The target is the Secretin/TonB short N-terminal domain-containing protein of Pseudoalteromonas sp. BSi20652.

Target sequence: MYFFIGVSCLTTLPIAAKNINTFIYIPAGSLSDSLREVANAYAVSFSSNPSLINDKTTSILVGDHTLAQALDFLLRGSELTYEIQDNGFVIFQKK

Starting nanobody, numbered sequentially along its chain: QVQLQESGGGLVQAGGSLRLSCAASGNISDVKTIGWYRQAPGKEREFVAAIAVSGRARYADSVKGRFTISRDNAKNTVYLQMNSLKPEDTAVYYCASTSRDYWGQGTQVTVSS

Folding the sequences together gives this model.
Amino acid sequence: MYFFIGVSCLTTLPIAAKNINTFIYIPAGSLSDSLREVANAYAVSFSSNPSLINDKTTSILVGDHTLAQALDFLLRGSELTYEIQDNGFVIFQKK
Amino acid sequence: QVQLQESGGGLVQAGGSLRLSCAASGNISDVKTIGWYRQAPGKEREFVAAIAVSGRARYADSVKGRFTISRDNAKNTVYLQMNSLKPEDTAVYYCASTSRDYWGQGTQVTVSS
């Protein structure tokens, strides 16, 4: 028989990964590959129009980042931005 | 603003060792991960090693097992211990913040054969 203290402990565990600093290491390369590796590192999915991210490259991403910080870095200097959702993120063009 | 200053470079024979230091000053709350990069003549700047505030570290494959990065958070200083140096390690070594908005001026490392 299980006692749940507040039950909320069990319901909050799967979501915390996107808000935690994760020490990530993603080599320089294509933006699409780097975004996929970011999604994998934070255990989330992402969506984008492929035409927005194809043929773009990124520099190496290394160090402690939250998901938002990693995306800020990868999209720096591009015309792209993101929106973080419960189980992932969406890439779209800046207004 | 953050300022980074490298020291410890020099001339050393192959098989030898050097220890580089990167001292950070200014608004250091903006600096979490510090990394080392190097640029050999005629080549692009390449990643060498990086260390998080937690002490977790990553290395380029070419230096694993020979270089060790460490940090002293009380002194805001990151160290690169370079052992078993090879002529191909000859380069200007730079330290940089995670965002690479802040770079040191570089320190020359020359490894003679």
């Amino acid at each position: 028989m299980y006692f749940f203290i507040g039950v909320s402990c069990l319901t909050t565990l799967p979501i915390a990964a996107k808000n935690i600093n994760t020490f990530i290491y993603i080599p320089a390369g294509s933006l699409s590959d780097s975004l996929r590796e970011v999604a994998n590192a934070y255990a989330v999915s992402f969506s984008s129009n492929p035409s927005l991210i194809n043929d773009k490259t990124t520099s190496i991403l290394v160090g402690d980042h939250t998901l938002a910080q990693a995306l800020d870095f990868l999209l720096r200097g591009s015309e792209l931005t993101y929106e973080i959702q419960d189980n992932g993120f969406v890439i779209f063009q800046k207004k | 603003q953050v300022q980074l200053q490298e020291s410890g470079g020099g001339l050393v024979q192959a098989g030898g060792s050097l220890r580089l230091s990167c001292a950070a000053s200014g608004n250091i709350s903006d600096v979490k991960t510090i990394g080392w990069y190097r640029q050999a003549p005629g080549k692009e700047r390449e990643f060498v090693a990086a260390i998080a505030v937690s002490g977790r570290a990553r290395y380029a494959d070419s230096v694993k097992g020979r270089f060790t990065i460490s940090r002293d958070n009380a002194k805001n200083t990151v160290y690169l211990q370079m052992n078993s140096l090879k002529p191909e390690d000859t380069a200007v070594y730079y330290c940089a913040s995670t965002s690479r908005d802040y770079w040191g001026q570089g320190t020359q490392v020359t490894v003679s054969s």

All structures and outcomes described here are computed, without any laboratory measurement.

## Mutant 1: T98H+R100L+D101V

These replacements remove two charges from the binder's CDR3 and add a histidine. The starting design, which serves as the parent sequence until a mutant surpasses it, has no reliable pose from which to read contacts. If the binder takes on all three, its engagement with the target is predicted to be impaired. The mutant cannot be placed either, so the loss has no structural explanation.

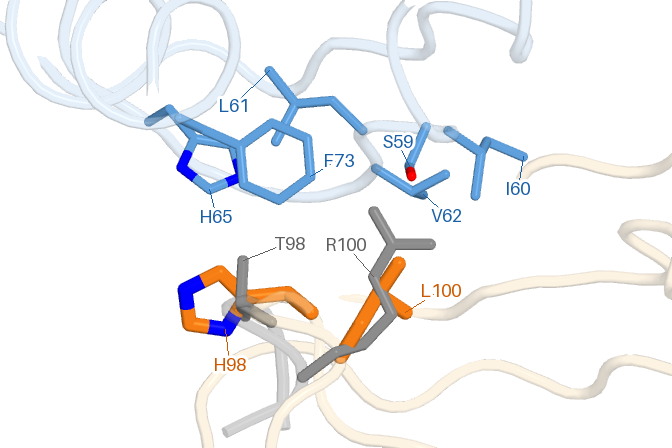
T98H and R100L near target I60, V62, H65 and F73, with old side chains in gray, new ones in orange and target residues in blue. Throughout, dashed lines are the polar contacts of just the one model drawn; some don't hold up in repeat predictions, and the text doesn't count them.

## Mutant 2: A52G

A52, a CDR2 residue with no assignable contacts, loses its methyl group. Calculations indicate that A52G strongly favors complex formation. A defined pose emerges, with G52 grazing target F23 and D64. Glycine probably permits a closer approach or a backbone shape that alanine resists. This mutant becomes the parent sequence.

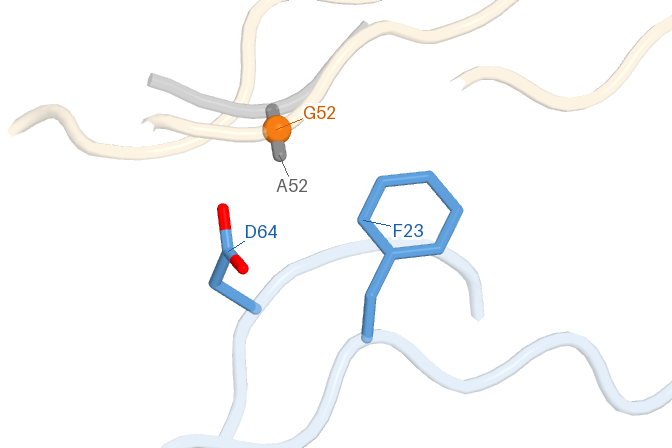
A52G beside target F23 and D64.

## Mutant 3: I51L+T98L

In the parent sequence, I51 of CDR2 brushes target F23, and T98 of CDR3 rests against target H65. Modeling suggests that I51L+T98L greatly loosens binding, and no dependable pose remains. Both replacements remove branching next to the backbone, which may alter the loops, but their effects cannot be separated.

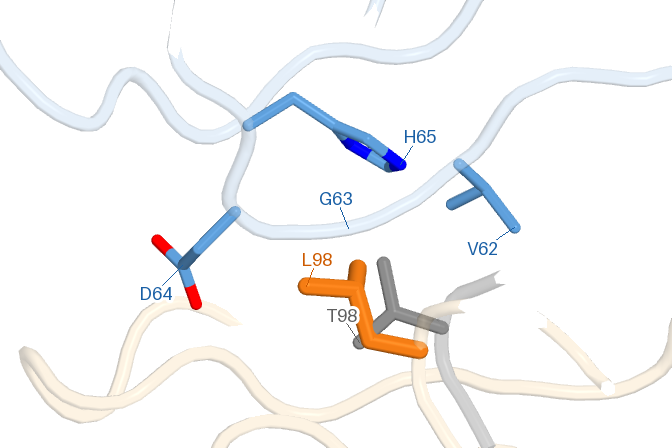
T98L beside target V62, G63, D64 and H65.

## Mutant 4: G52A+R56D

This CDR2 pair restores alanine where G52 skims target F23 and D64, and reverses the charge of R56, which lies against F23. In this binder, G52A+R56D reduces predicted binding and leaves the pose uncertain. That agrees with the earlier preference for glycine, and aspartate may also cover an aromatic ring less well than the long arginine chain.

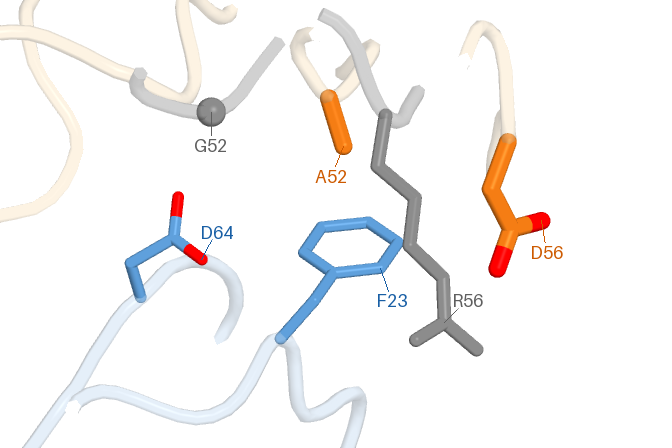
G52A and R56D near target F23 and D64.

## Mutant 5: I51Y+S99T+R100N

Binder I51 lightly touches target F23. In CDR3, the S99 backbone hydrogen-bonds to target R76, while R100 bonds to the backbone of target I60 and packs against I60 and F73. For I51Y+S99T+R100N, the computed consequence is much worse binding, with no credible pose. Asparagine may lack the reach of arginine, or tyrosine may crowd CDR2.

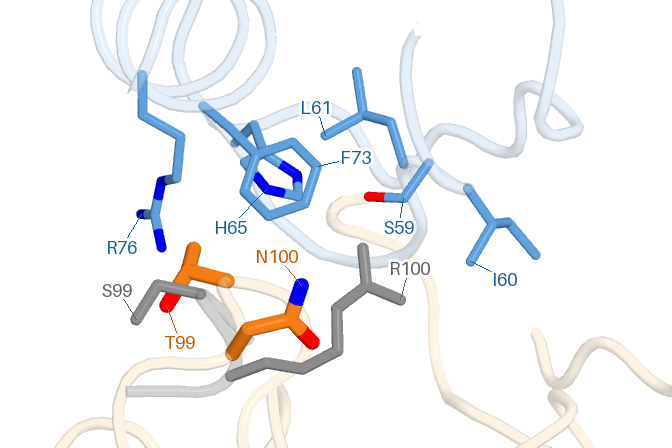
R100N and S99T, overlaid on the parent pose, near target I60, F73 and R76.

## Mutant 6: K32R+R58V

K32 of CDR1 contacts target D64, and R58 of CDR2 lies across target F23 and Y25. With K32R+R58V, engagement is expected to be enhanced. R32 keeps D64 and also reaches target N21, while V58 retains both aromatic partners, although binder A50 loses its packing against target V62.

Valine plausibly covers the rings without bringing a charge to them, and arginine offers a broader cationic group near the acidic D64. Neither replacement is tested alone, and both enter the parent sequence.

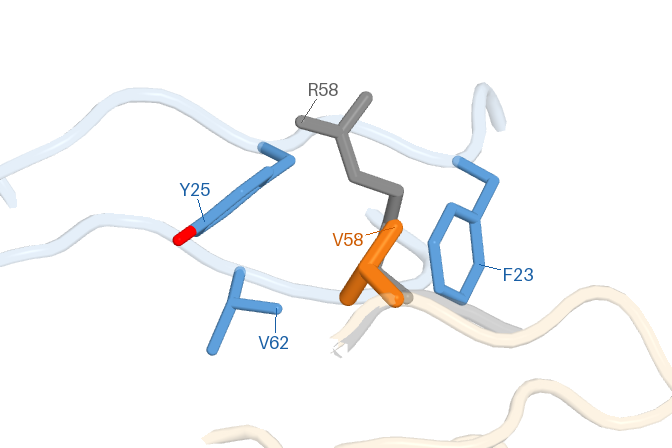
R58V with target F23, Y25 and V62.

## Mutant 7: V58P+D101P

Proline replaces both V58, which contacts target F23 and Y25, and CDR3 residue D101, which forms a salt bridge with target R76. Calculations indicate that the pair strongly disfavors complex formation, and the binder has no settled placement. Proline cannot sustain the ion pair, and its ring may distort the backbone at either site.

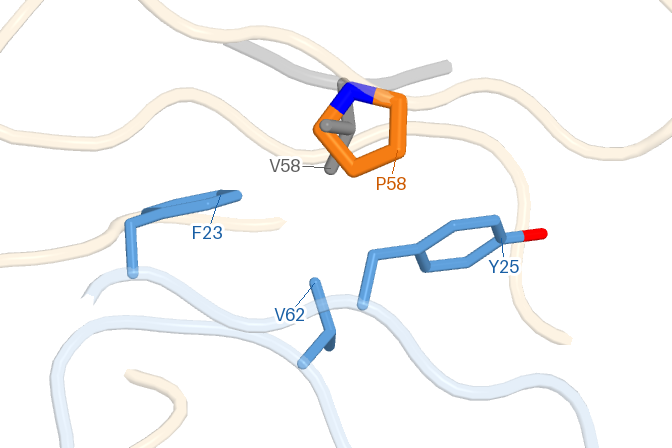
V58P near target F23, Y25 and V62.

## Mutant 8: A50L

A50 of CDR2 makes only glancing contact with target F23 and V62. Modeling suggests that A50L, compared with the parent sequence, sharply loosens binding. No reliable pose survives this single replacement. Although leucine suits such nonpolar neighbors chemically, there is probably too little room for it.

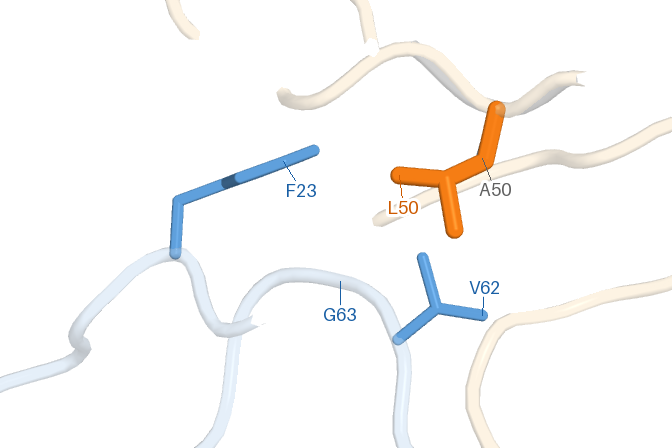
A50L, overlaid on the parent pose, near target F23, V62 and G63.

## Mutant 9: T33Y+T98N

T33 of CDR1 sits against target G63 and hydrogen-bonds to both the backbone and side chain of D64. Binder T98 contacts target H65. In this binder, T33Y+T98N greatly reduces predicted binding, and the pose becomes indeterminate. A tyrosine ring may not fit so near the target backbone, though T98N could also contribute.

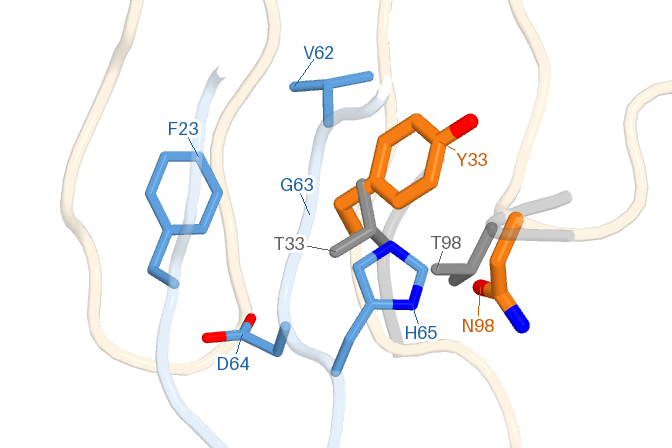
T33Y and T98N around target V62, G63, D64 and H65.

## Mutant 10: R32Q+R56N+T98Y

Each CDR receives a replacement: R32 touches target N21 and D64, R56 touches target F23, and T98 touches target H65. The predicted consequence is that binding worsens markedly. Q32 only skims its partners, whereas N56 and Y98 keep theirs and binder R100 gains a hydrogen bond to target S59. The loss of reach and charge at position 32 is a plausible cause, but it is not isolated.

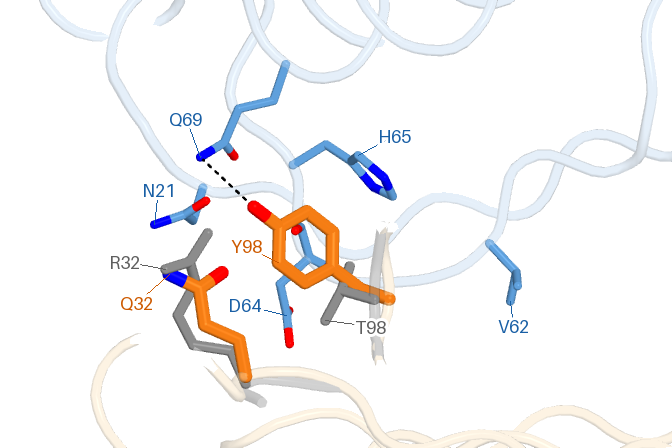
T98Y and R32Q near target N21, D64 and H65.

## Mutant 11: T98D+R100G

Within CDR3, T98 leans on target H65, while R100 bonds to the target I60 backbone and covers I60 and F73. If the binder takes on T98D+R100G, its modeled engagement is impaired. D98 scarcely reaches H65, G100 has no persistent partner, and binder S99 loses its backbone bond to target R76. Removing the side chain at position 100 probably frees the loop from an anchor.

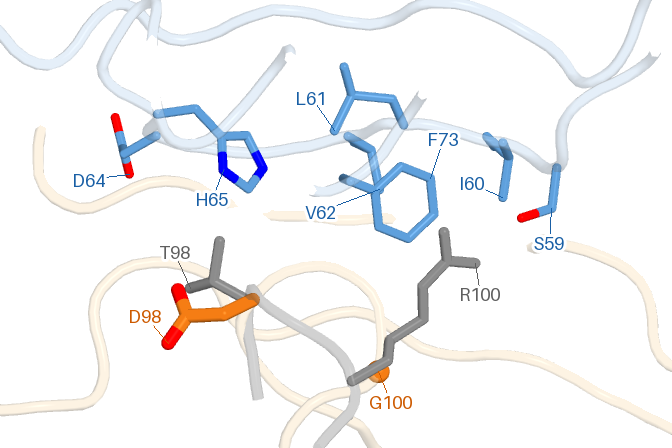
T98D and R100G near target I60, H65 and F73.

## Mutant 12: T33A+T98D+R100Q

T98D recurs beside target H65, now with glutamine replacing R100 at target I60 and F73. T33A removes the hydroxyl from a residue that touches target G63 and hydrogen-bonds to D64. Calculations indicate that this combination favors complex formation, and it becomes the parent sequence.

A33 and D98 both settle against target V62, and Q100 preserves the backbone bond and packing at I60. Binder R32 gains target H65 and Q69, while binder A50 regains V62 as framework residue F47 loses it. This repacking appears to outweigh the lost T33 bonds. Comparison with mutant 11 suggests that holding I60 matters and needs no positive charge, but no single replacement can take the credit.

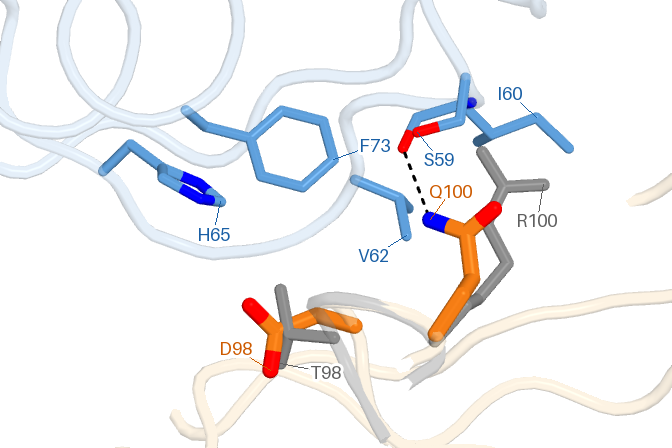
R100Q and T98D near target I60, V62 and H65, with the previous binder overlaid on the new pose.

## Mutant 13: R32D+Q100N

R32 now spans target D64, H65 and Q69, and Q100 holds target I60. The modeled complex suggests that R32D+Q100N loosens binding severely. D32 only grazes D64, and N100 loses the I60 hydrogen bond. Binder A33 and D98 gain contact with target G63, and D98 bonds to the D64 backbone, but V53 loses its packing and S54 its hydrogen bonds at target D64. Both new side chains are probably too short, and D32 may also repel D64.

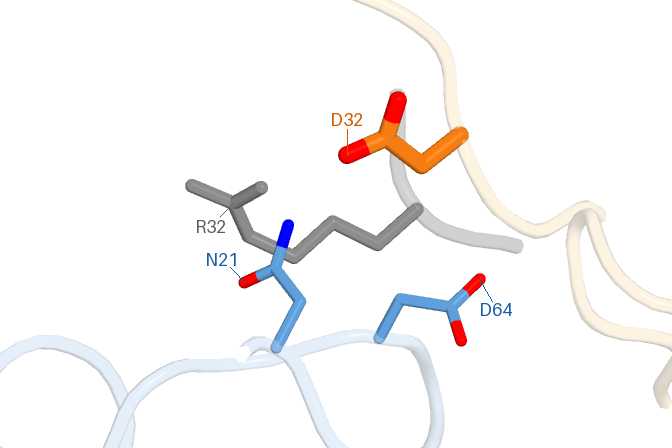
R32D near target N21 and D64, with the parent overlaid on the new pose.

## Mutant 14: A33P

A33 of CDR1 rests on target V62. In this binder, A33P reduces computed binding. P33 makes no lasting contact, and its neighbor R32 loses its packing against target D64, H65 and Q69. Binder Q100 gains target F73 and D98 gains target G63, but D98 also approaches the like charge of D64. Proline probably reshapes CDR1, spreading the disturbance beyond its own position.

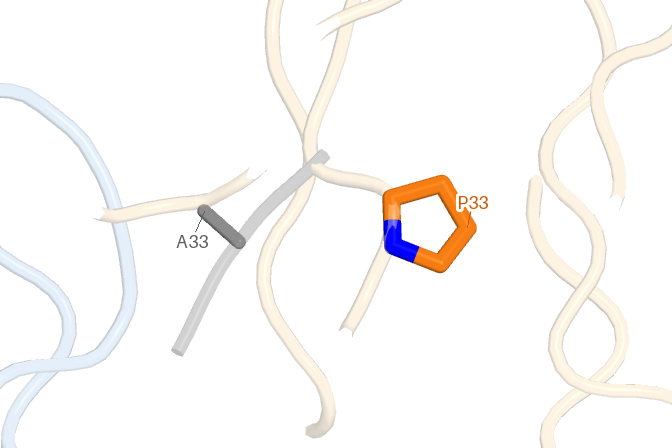
A33P, with the parent overlaid on the new pose and no target residue near enough to be drawn.

## Mutant 15: R32F+V58E+S99I

The parent sequence places R32 against target D64, H65 and Q69, and V58 against target F23 and Y25, while its S99 backbone bonds to target R76. The predicted consequence of replacing all three is far worse binding.

The binder adopts a different pose. F32 meets target N87; E58 hydrogen-bonds to target N49 and contacts L52 and F92; I99 lies against target R36, A39, S45 and F46. The move probably reflects a poor match to the original site, where glutamate would face aromatic rings and D64 would lose its cationic neighbor.

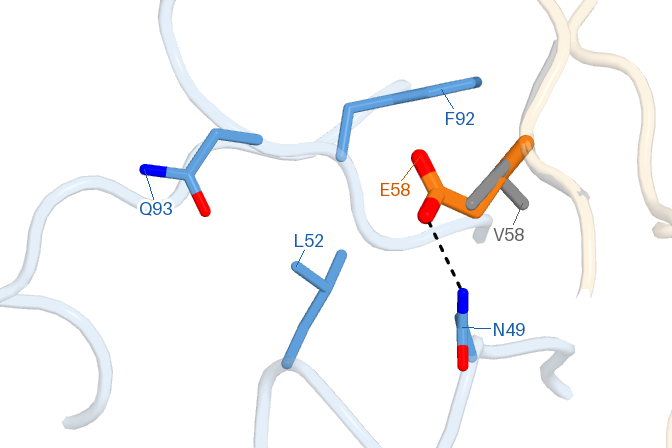
V58E near target N49, L52 and F92, with the parent overlaid on the new pose.

## Mutant 16: V53T

V53 of CDR2 packs against target D64 and hydrogen-bonds to it through the backbone. If the binder takes on V53T, engagement is expected to be roughly preserved. T53 keeps the backbone bond and trades the packing for another hydrogen bond to D64, apparently an even exchange between side chains of similar shape. The parent sequence retains valine.

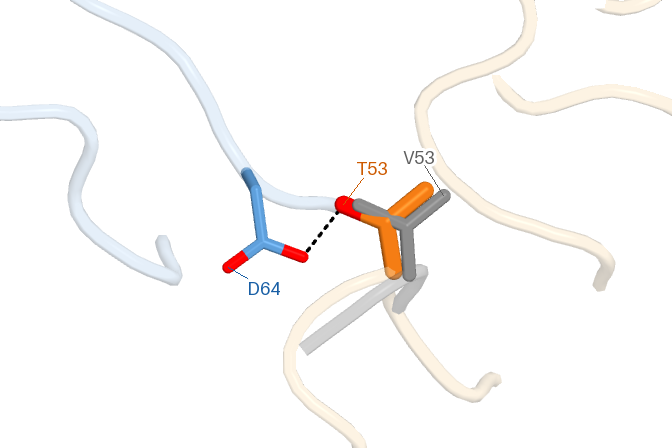
V53T beside target D64.

## Mutant 17: D98S+S99N

In CDR3, D98 contacts target V62, and the S99 backbone bonds to target R76. Calculations indicate that D98S+S99N strongly disfavors complex formation. S98 only brushes target V62, H65 and F73, N99 keeps the R76 bond, and binder V53 loses its packing against target D64. Looser packing may contribute, but these modest changes do not fully explain so large a loss.

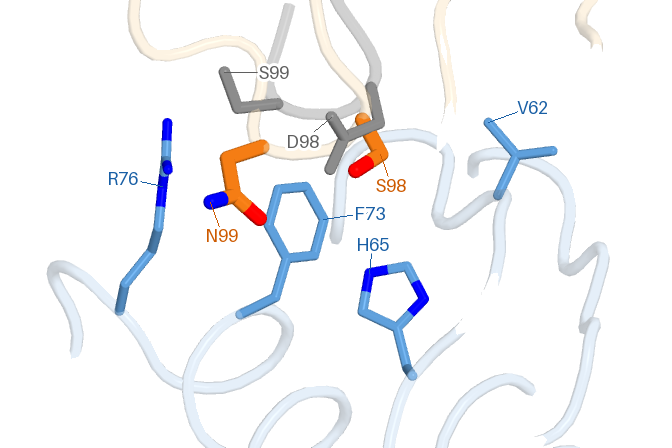
D98S and S99N near target V62, H65, F73 and R76.

## Mutant 18: R32Y

R32 of CDR1 extends along target D64, H65 and Q69. The modeled complex suggests that R32Y loosens binding relative to the parent sequence. Y32 retains only D64. Binder A33 gains target G63 and D64, and F47 regains target V62, but A50 loses V62, V53 loses its D64 packing and S54 its backbone bond to D64. A rigid, neutral ring seems unable to follow this polar surface as arginine does.

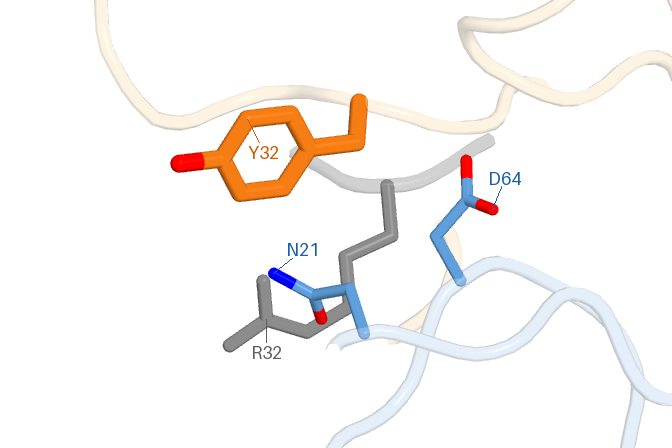
R32Y near target N21 and D64, with the parent overlaid on the new pose.

## The resulting design

Mutant 12 is the best design overall. It carries K32R+T33A+A52G+R58V+T98D+R100Q, has a confidently modeled interface, and is predicted to bind far better than the starting nanobody.

Final sequence: QVQLQESGGGLVQAGGSLRLSCAASGNISDVRAIGWYRQAPGKEREFVAAIGVSGRAVYADSVKGRFTISRDNAKNTVYLQMNSLKPEDTAVYYCASDSQDYWGQGTQVTVSS

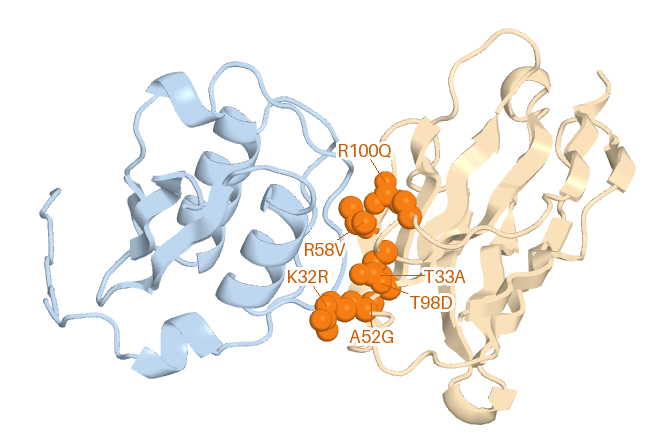
The final complex, with the target in pale blue, the binder in pale orange and side chains changed from the start as orange spheres.

## What the target asks of a binder

The predictions favor a binder that follows the target loop from I60 to H65. Framework residues Y37 and F47 cover target I60, while A33, A50 and D98 gather around target V62. Target D64 takes hydrogen bonds from binder positions 53 and 54, with valine or threonine serving about equally at 53. On the flanks, binder R56 and V58 supply hydrocarbon surface to the target's F23 and Y25 patch, and the S99 backbone and acidic D101 hold target R76.

Favored designs combine reach with compactness: a long cationic side chain at binder position 32, a hydrogen-bonding one at 100 long enough to meet the target I60 backbone, glycine at 52, and small residues at 33 and 50. Single replacements argue against added bulk at 50 or 52, proline at 33 and tyrosine at 32. Combined replacements warn, less conclusively, against shortening 32 or 100, placing acids by the aromatic patch and removing the salt bridge at 101.